Sequence edits to a minibinder against the type IV pilus biogenesis protein PilM

Target, PilM from Burkholderiales (possibly a single domain of the protein): MRLMPTLVFALFTGLVAIYRYQSASNIPPTQVLQAAQAGQMFVAYAGAVGAFRNSNPAFTGSVSAAQLAAQGTPFSASFLATAGNNITPFGSAGRTITTYASLPTGAINTIVSITGGDAAYGMSSGTTWTSVAPGSTSQTLATTVPNGSVVSVIQIGQ

Starting binder, 80 residues: DARMALIRETLSNIRLFFAGYAAYRVRNGMSPARARRLLERFDLYARRFEEAAERGDAAEVDRSAARMRRLLRILYDSPN

The two are predicted to dock like this:
Amino acid sequence: MRLMPTLVFALFTGLVAIYRYQSASNIPPTQVLQAAQAGQMFVAYAGAVGAFRNSNPAFTGSVSAAQLAAQGTPFSASFLATAGNNITPFGSAGRTITTYASLPTGAINTIVSITGGDAAYGMSSGTTWTSVAPGSTSQTLATTVPNGSVVSVIQIGQ
Amino acid sequence: DARMALIRETLSNIRLFFAGYAAYRVRNGMSPARARRLLERFDLYARRFEEAAERGDAAEVDRSAARMRRLLRILYDSPN
Repeated sequence: MRLMPTLVFALFTGLVAIYRYQSASNIPPTQVLQAAQAGQMFVAYAGAVGAFRNSNPAFTGSVSAAQLAAQGTPFSASFLATAGNNITPFGSAGRTITTYASLPTGAINTIVSITGGDAAYGMSSGTTWTSVAPGSTSQTLATTVPNGSVVSVIQIGQ
Repeated sequence: DARMALIRETLSNIRLFFAGYAAYRVRNGMSPARARRLLERFDLYARRFEEAAERGDAAEVDRSAARMRRLLRILYDSPN
């Protein structure tokens, strides 16, 4: 939940920036701003799924839109059409939280910026993913996702 | 145009979070009347922001943005 107020304030700052920069000669293209917005939405989504798991530590499967809304973190149908999650067992008692979305090119740059390069985020190659952390190598995904998805992978316990 | 469509989409996403969190706060003890007033004021300033952006009124864009931001802070930080 702590990420939600920060991300909403960041979206709001971006809203004013869209207006001001589109009125000036040195504005980012609309596609760049759309990718930035999508990156912000994904970080909020990954945070919401994590919050659900923290409140439901034995849960496995995909957290539904209704479950996310019931904890105060609803998402639009259009965003959810491109996004998914799956919480799978890890070891004897742990969980792997996989969140993913098909996002515009460049969204990963915004994710790196707002998370400070959090190692939990990266890009998928379908059955593998690579963290944004410097020096990271390809790792196996517990959940197969569309190739080229932005992903968040968090492993808790064992 | 494409600029205004992106502004409207961004406002819609912010409102969804505002309304969703307001509903959550009410379930956890915030007065329904207070939550309703906060959302009504958010909607007022969102309309002003959109209208000001369409006509190029930068001062009203800034003012309405600041008021919406304050309402978000109140919603997230207020005691019940």

The site was largely helical and hydrophobic. Binder helix 1 lay along target L11, L15 and I18 and reached target M41 and the loop carrying P74 and F75. Helix 3 covered target P5, V8, F9 and F12, while helix 2 met target L15 and Y19. Every structure and every gain, loss or neutral result described here was computed rather than measured. Each variant was built on and compared with the best design so far, the incumbent.

The first variant, D57N, left the modelled interface about as it was. This binder loop residue only grazed target Y19, whether as an acid or an amide, suggesting that its charge mattered little. The starting design remained the incumbent.

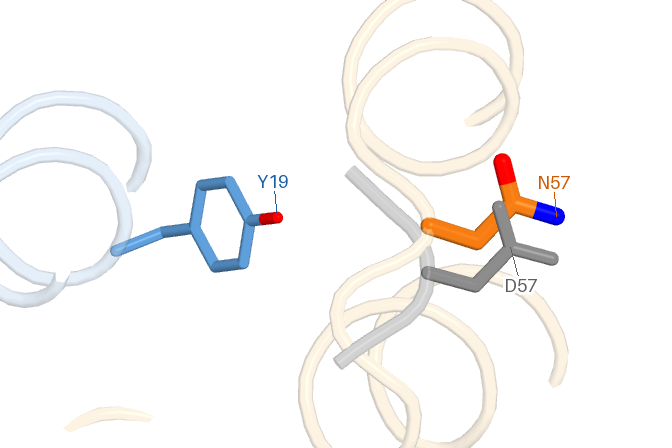
Binder edit D57N beside target Y19, with the old side chain in gray, the new one in orange and the target in blue. These views use one predicted model apiece and draw its polar contacts as dashes; the description keeps to bonds found in a majority of the models.

With L6V and D77F together, the modelled interface improved greatly. In helix 1, L6 had touched target I18, L33 and Q34, whereas the shorter valine met only L33. In helix 3, D77 had lacked a steady partner, but phenylalanine rested on target P5, a common pairing of aromatic ring and proline. Binder Y76 also gained target V8. This comparison could not divide the credit, and both edits were carried forward.

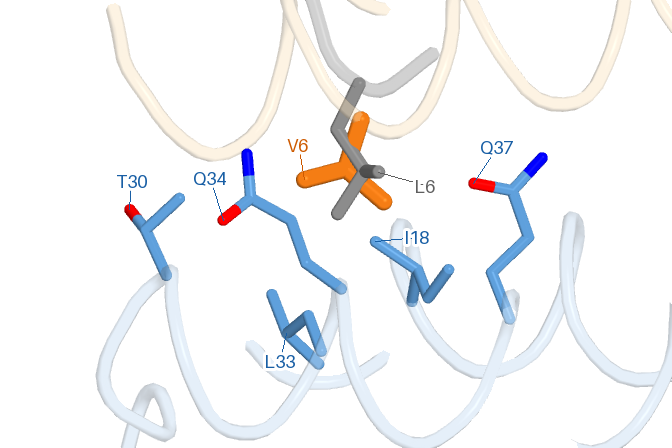
Binder edit L6V among target I18, T30, L33, Q34 and Q37.

Y76S underperformed the incumbent in silico and was discarded. The helix 3 tyrosine had covered target P5 and V8, while serine instead touched target L3 and hydrogen-bonded to its backbone. Among other shifts, binder F17 lost target V8. The new polar bond apparently did not repay the loss of the ring's nonpolar surface.

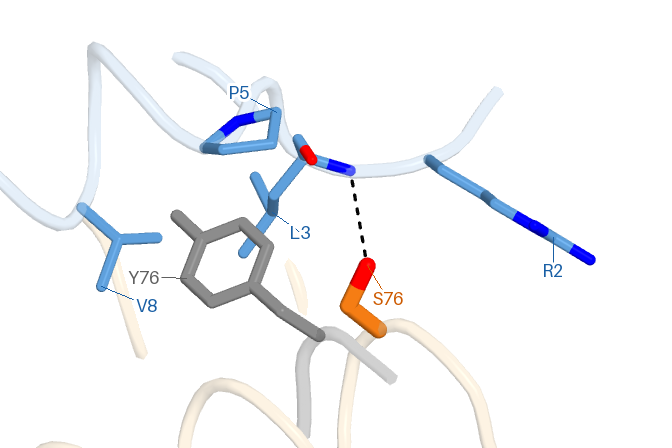
Binder edit Y76S near target R2, L3, P5 and V8.

When A58L and A65Y were combined in helix 3, the modelled interface deteriorated. Leucine pressed against target Y19, which A58 had only brushed, and tyrosine extended the contact of position 65 from target F12 to T13 and V16 as well. However, binder I7 lost target L15 and binder R69 lost target F12. The added bulk may have disturbed the surrounding fit, and neither edit was kept.

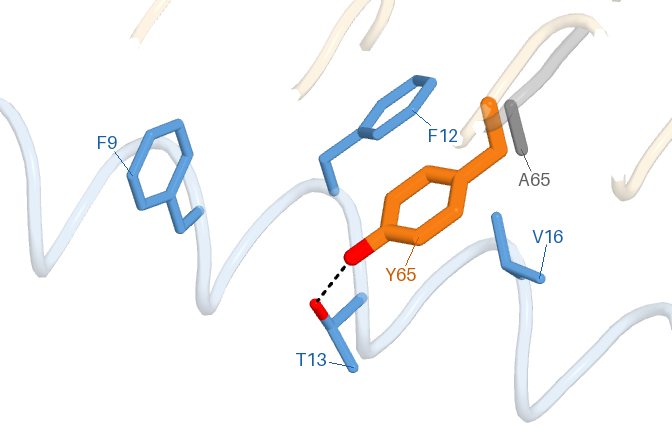
Binder edit A65Y with target F9, F12, T13 and V16.

The helix 3 pair V61I and R69A underperformed in silico. Isoleucine met target Y19 as valine had, but alanine retained only target F12, where arginine had spanned F9 and F12. Binder L72, Y76 and F77 lost target F12, V8 and P5, respectively. Arginine's long side chain can lie across aromatic rings, so its removal was a plausible cause, although it was not tested alone.

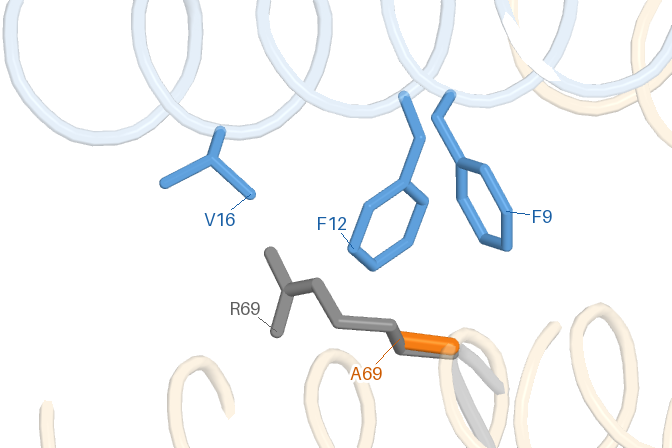
Binder edit R69A beside target F9, F12 and V16.

L16Y caused the modelled interface to deteriorate. The helix 1 leucine had fitted against target loop residues P74, F75 and S76. Tyrosine hydrogen-bonded to the F75 backbone but gave up P74, and binder R27 lost its bond to the backbone of target A70. Despite some new contacts elsewhere on the helix, the more compact leucine seemed to suit this loop better, and it stayed.

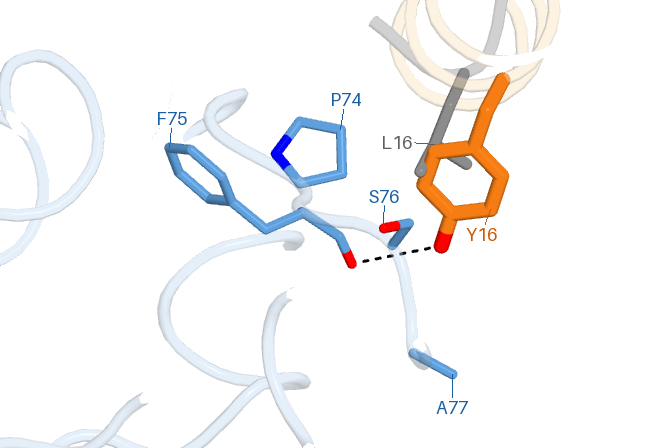
Binder edit L16Y alongside target P74, F75, S76 and A77.

The single edit A65K underperformed the incumbent in silico. Lysine kept alanine's contact with target F12 and added V16, but binder R69 lost target F12 and binder Y76 lost target V8. As with the earlier tyrosine, a larger residue here may have crowded its neighbours, and lysine also brought a charge to a nonpolar patch.

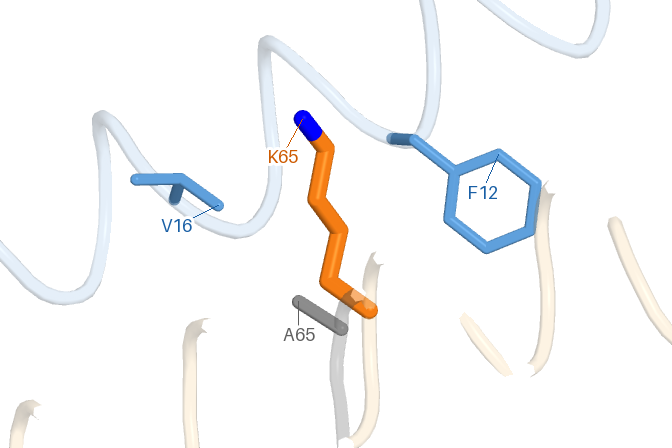
Binder edit A65K next to target F12 and V16.

With F17W, the modelled interface deteriorated sharply. This helix 1 phenylalanine had sat among target M4, V8, L11, M41 and F75. Tryptophan reached target A44 and P74 and hydrogen-bonded to the P74 backbone, but it lost both methionines. The larger indole probably could not occupy this hydrophobic pocket in the same way.

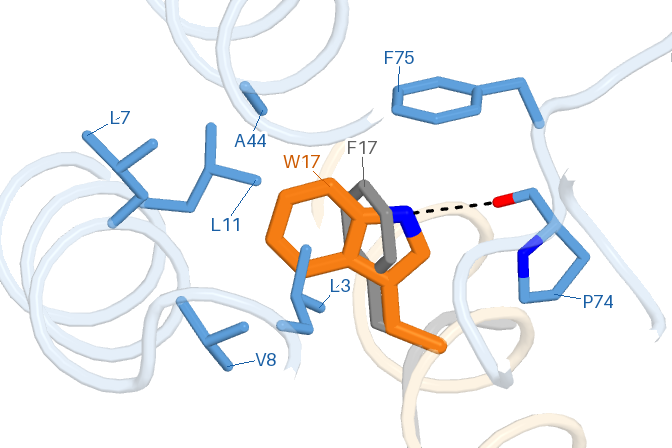
Binder edit F17W among target residues including V8, L11, A44, P74 and F75.

A variant carrying F17Y and F49V underperformed by a wide margin in silico. In the incumbent, F17 had filled its pocket and F49, in helix 2, had leaned on target L15. The edited binder could not be placed reliably, so its contacts offered no explanation. Either the added hydroxyl or the removed ring could have been responsible.

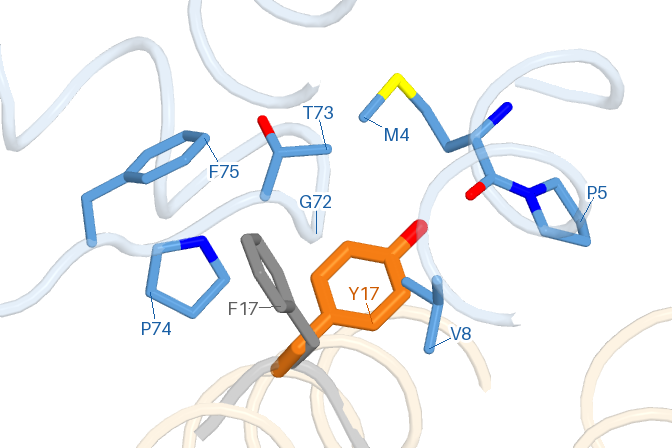
Binder edit F17Y with target residues including M4, V8, P74 and F75.

E9D with Y76K made the modelled interface deteriorate severely. Previously, E9 in helix 1 had touched target Q37, and Y76 had covered target P5 and V8. The variant's position on the target was too uncertain to assign new contacts. A cost for losing the ring would agree with Y76S, but the shortened acid may also have contributed.

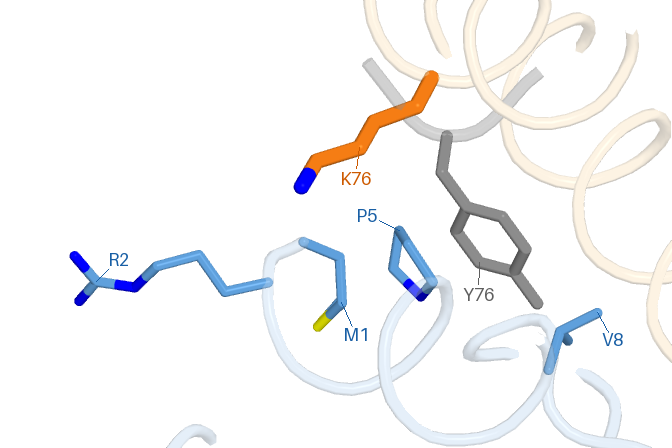
Binder edit Y76K with target M1, R2, P5 and V8.

D57V performed on a par with the incumbent in silico and was not adopted. Valine, like aspartate, only skimmed target Y19, and a new backbone hydrogen bond from binder Y76 to target R2 brought no evident benefit. Acidic, amide and nonpolar side chains thus all appeared acceptable at this loop position.

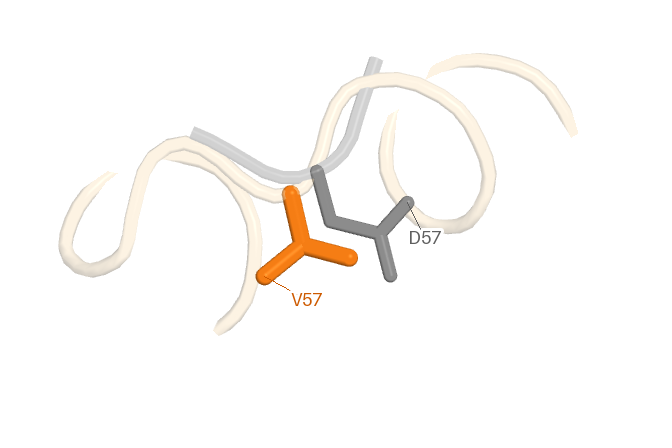
Binder edit D57V, with no target residue near enough to be drawn.

The combination of R3K and R69K underperformed in silico. Position 3, in helix 1, made only glancing contacts around target Q22 with either residue. At position 69, lysine held target F12 but lost F9, as alanine had, and binder Y76 again lost target V8. Both edits preserved charge, which suggested that arginine's shape or reach mattered at one or both positions.

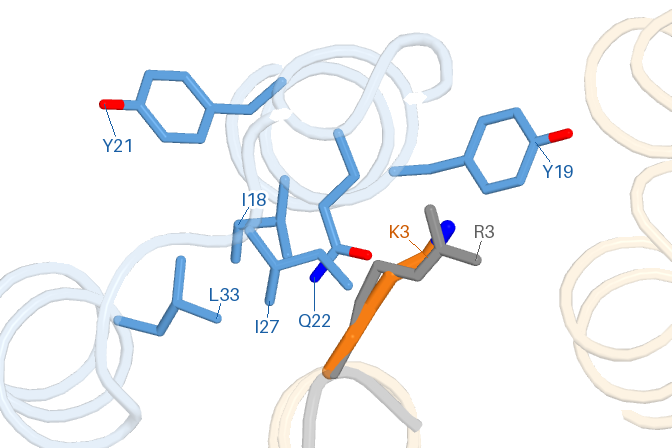
Binder edit R3K near target I18, Y19, Y21, Q22, I27 and L33.

L72M improved the modelled interface and entered the incumbent. In helix 3, methionine touched the same target residues as leucine, namely V8, F9 and F12, while binder I14 gained target L15. Its flexible, unbranched chain and polarizable sulfur may have fitted the aromatic rings better, though the unchanged partners left the reason uncertain.

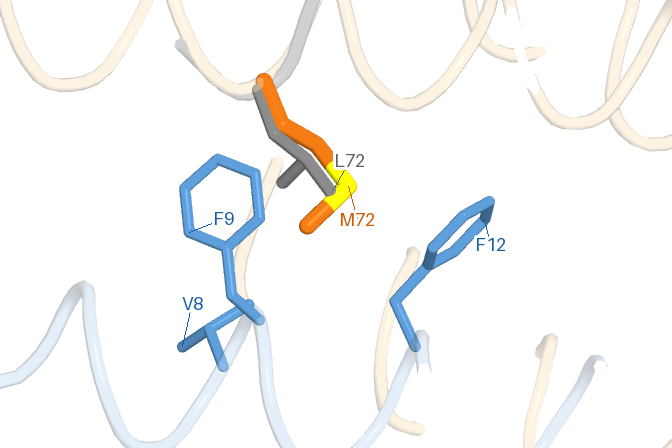
Binder edit L72M against target V8, F9 and F12.

On its own, F17Y greatly underperformed the new incumbent in silico. Tyrosine kept target V8, L11 and F75 but exchanged M41 and T73 for M4 and P74. The only chemical addition was a hydroxyl, which formed no hydrogen bond to the target, so burying a polar group was a likely cost. This edit could also have sufficed to explain the earlier result with F49V.

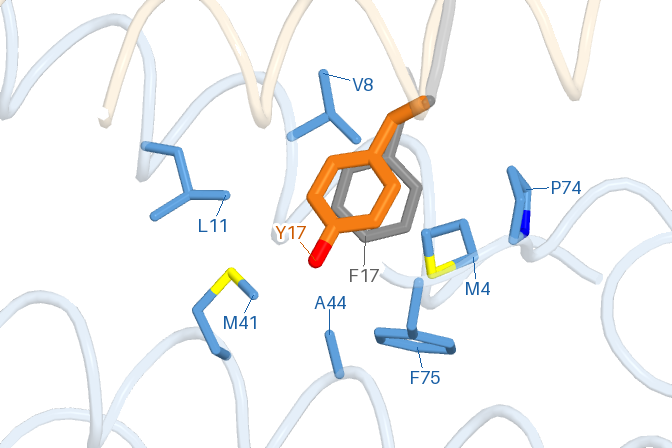
Binder edit F17Y among target M4, V8, L11, M41, A44, P74 and F75.

A2P outperformed the incumbent in silico and was carried forward. Alanine had rested on target T30, which proline scarcely reached, so the contacts did not explain the gain. Proline is often well accommodated in the first turn of a helix and may have steadied the start of helix 1.

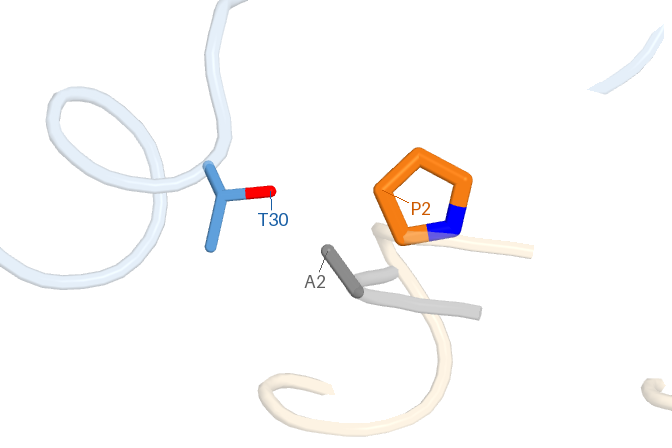
Binder edit A2P beside target T30.

When P2E and A65N were made together, the modelled interface deteriorated markedly. Glutamate turned the faint contact with target T30 into a hydrogen bond. Asparagine kept alanine's partner, target F12, bonded to its backbone and added V16. Among other changes, binder I7 lost target L15 and binder R27 lost its bond to the backbone of target A69. Removing the proline and enlarging position 65 were both plausible costs, given the earlier single edits.

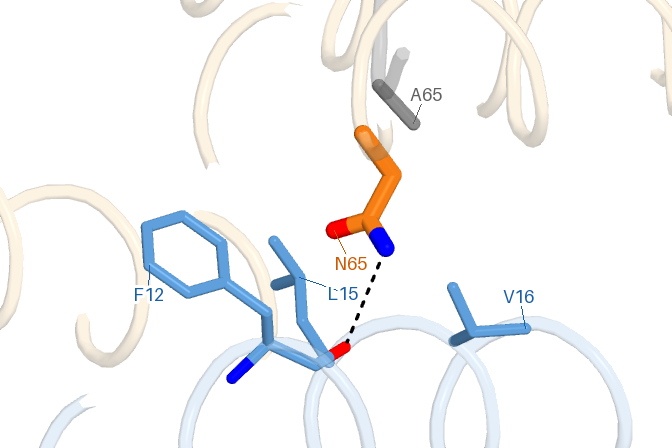
Binder edit A65N next to target F12, L15 and V16.

V6L, which restored the starting residue, underperformed heavily in silico. Leucine added target I18 and Q34 to valine's contact with L33, but binder E9 lost target Q37 and binder A65 lost target F12. The longer side chain may have altered how the binder was seated. This reversal supported a role for L6V in the earlier paired gain, while the separate contribution of D77F remained unknown.

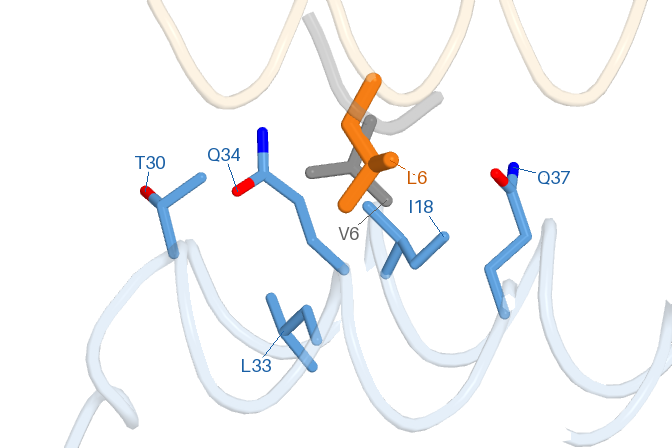
Binder edit V6L among target I18, T30, L33, Q34 and Q37.

The best design carried A2P, L6V, L72M and D77F, and it far outperformed the starting binder in silico, with a confidently predicted interface.

Final binder: DPRMAVIRETLSNIRLFFAGYAAYRVRNGMSPARARRLLERFDLYARRFEEAAERGDAAEVDRSAARMRRLMRILYFSPN

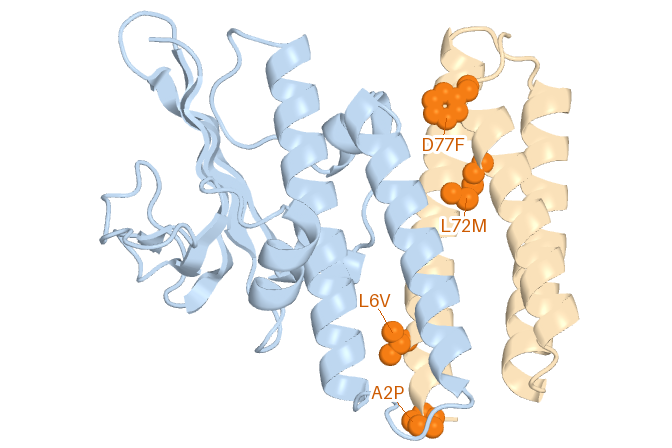
The final complex, with the target in pale blue, the binder in pale orange and the side chains that differ from the start as orange spheres.

Overall, the predictions favored a closely fitted, mostly nonpolar face on binder helices 1 and 3. On helix 1, this meant a small valine at 6 against target L33, leucine at 16 on the target loop and, especially, phenylalanine at 17 among target V8, L11, M41 and F75. Binder I7 and I14 covered target L15, and binder R27 bonded to the backbone of target A69 and A70, although these positions were never varied. Proline was preferred at binder position 2.

On helix 3, the predictions favored alanine at 65 and methionine at 72 against target F12, and an aromatic tyrosine at 76 over target P5 and V8. Arginine at 69 and phenylalanine at 77, both touching target F9, had support only from paired edits. The changes to avoid were extra bulk at binder positions 6, 16, 17 and 65, a hydroxyl at 17 and loss of the ring at 76, even where the replacement offered new contacts or a hydrogen bond.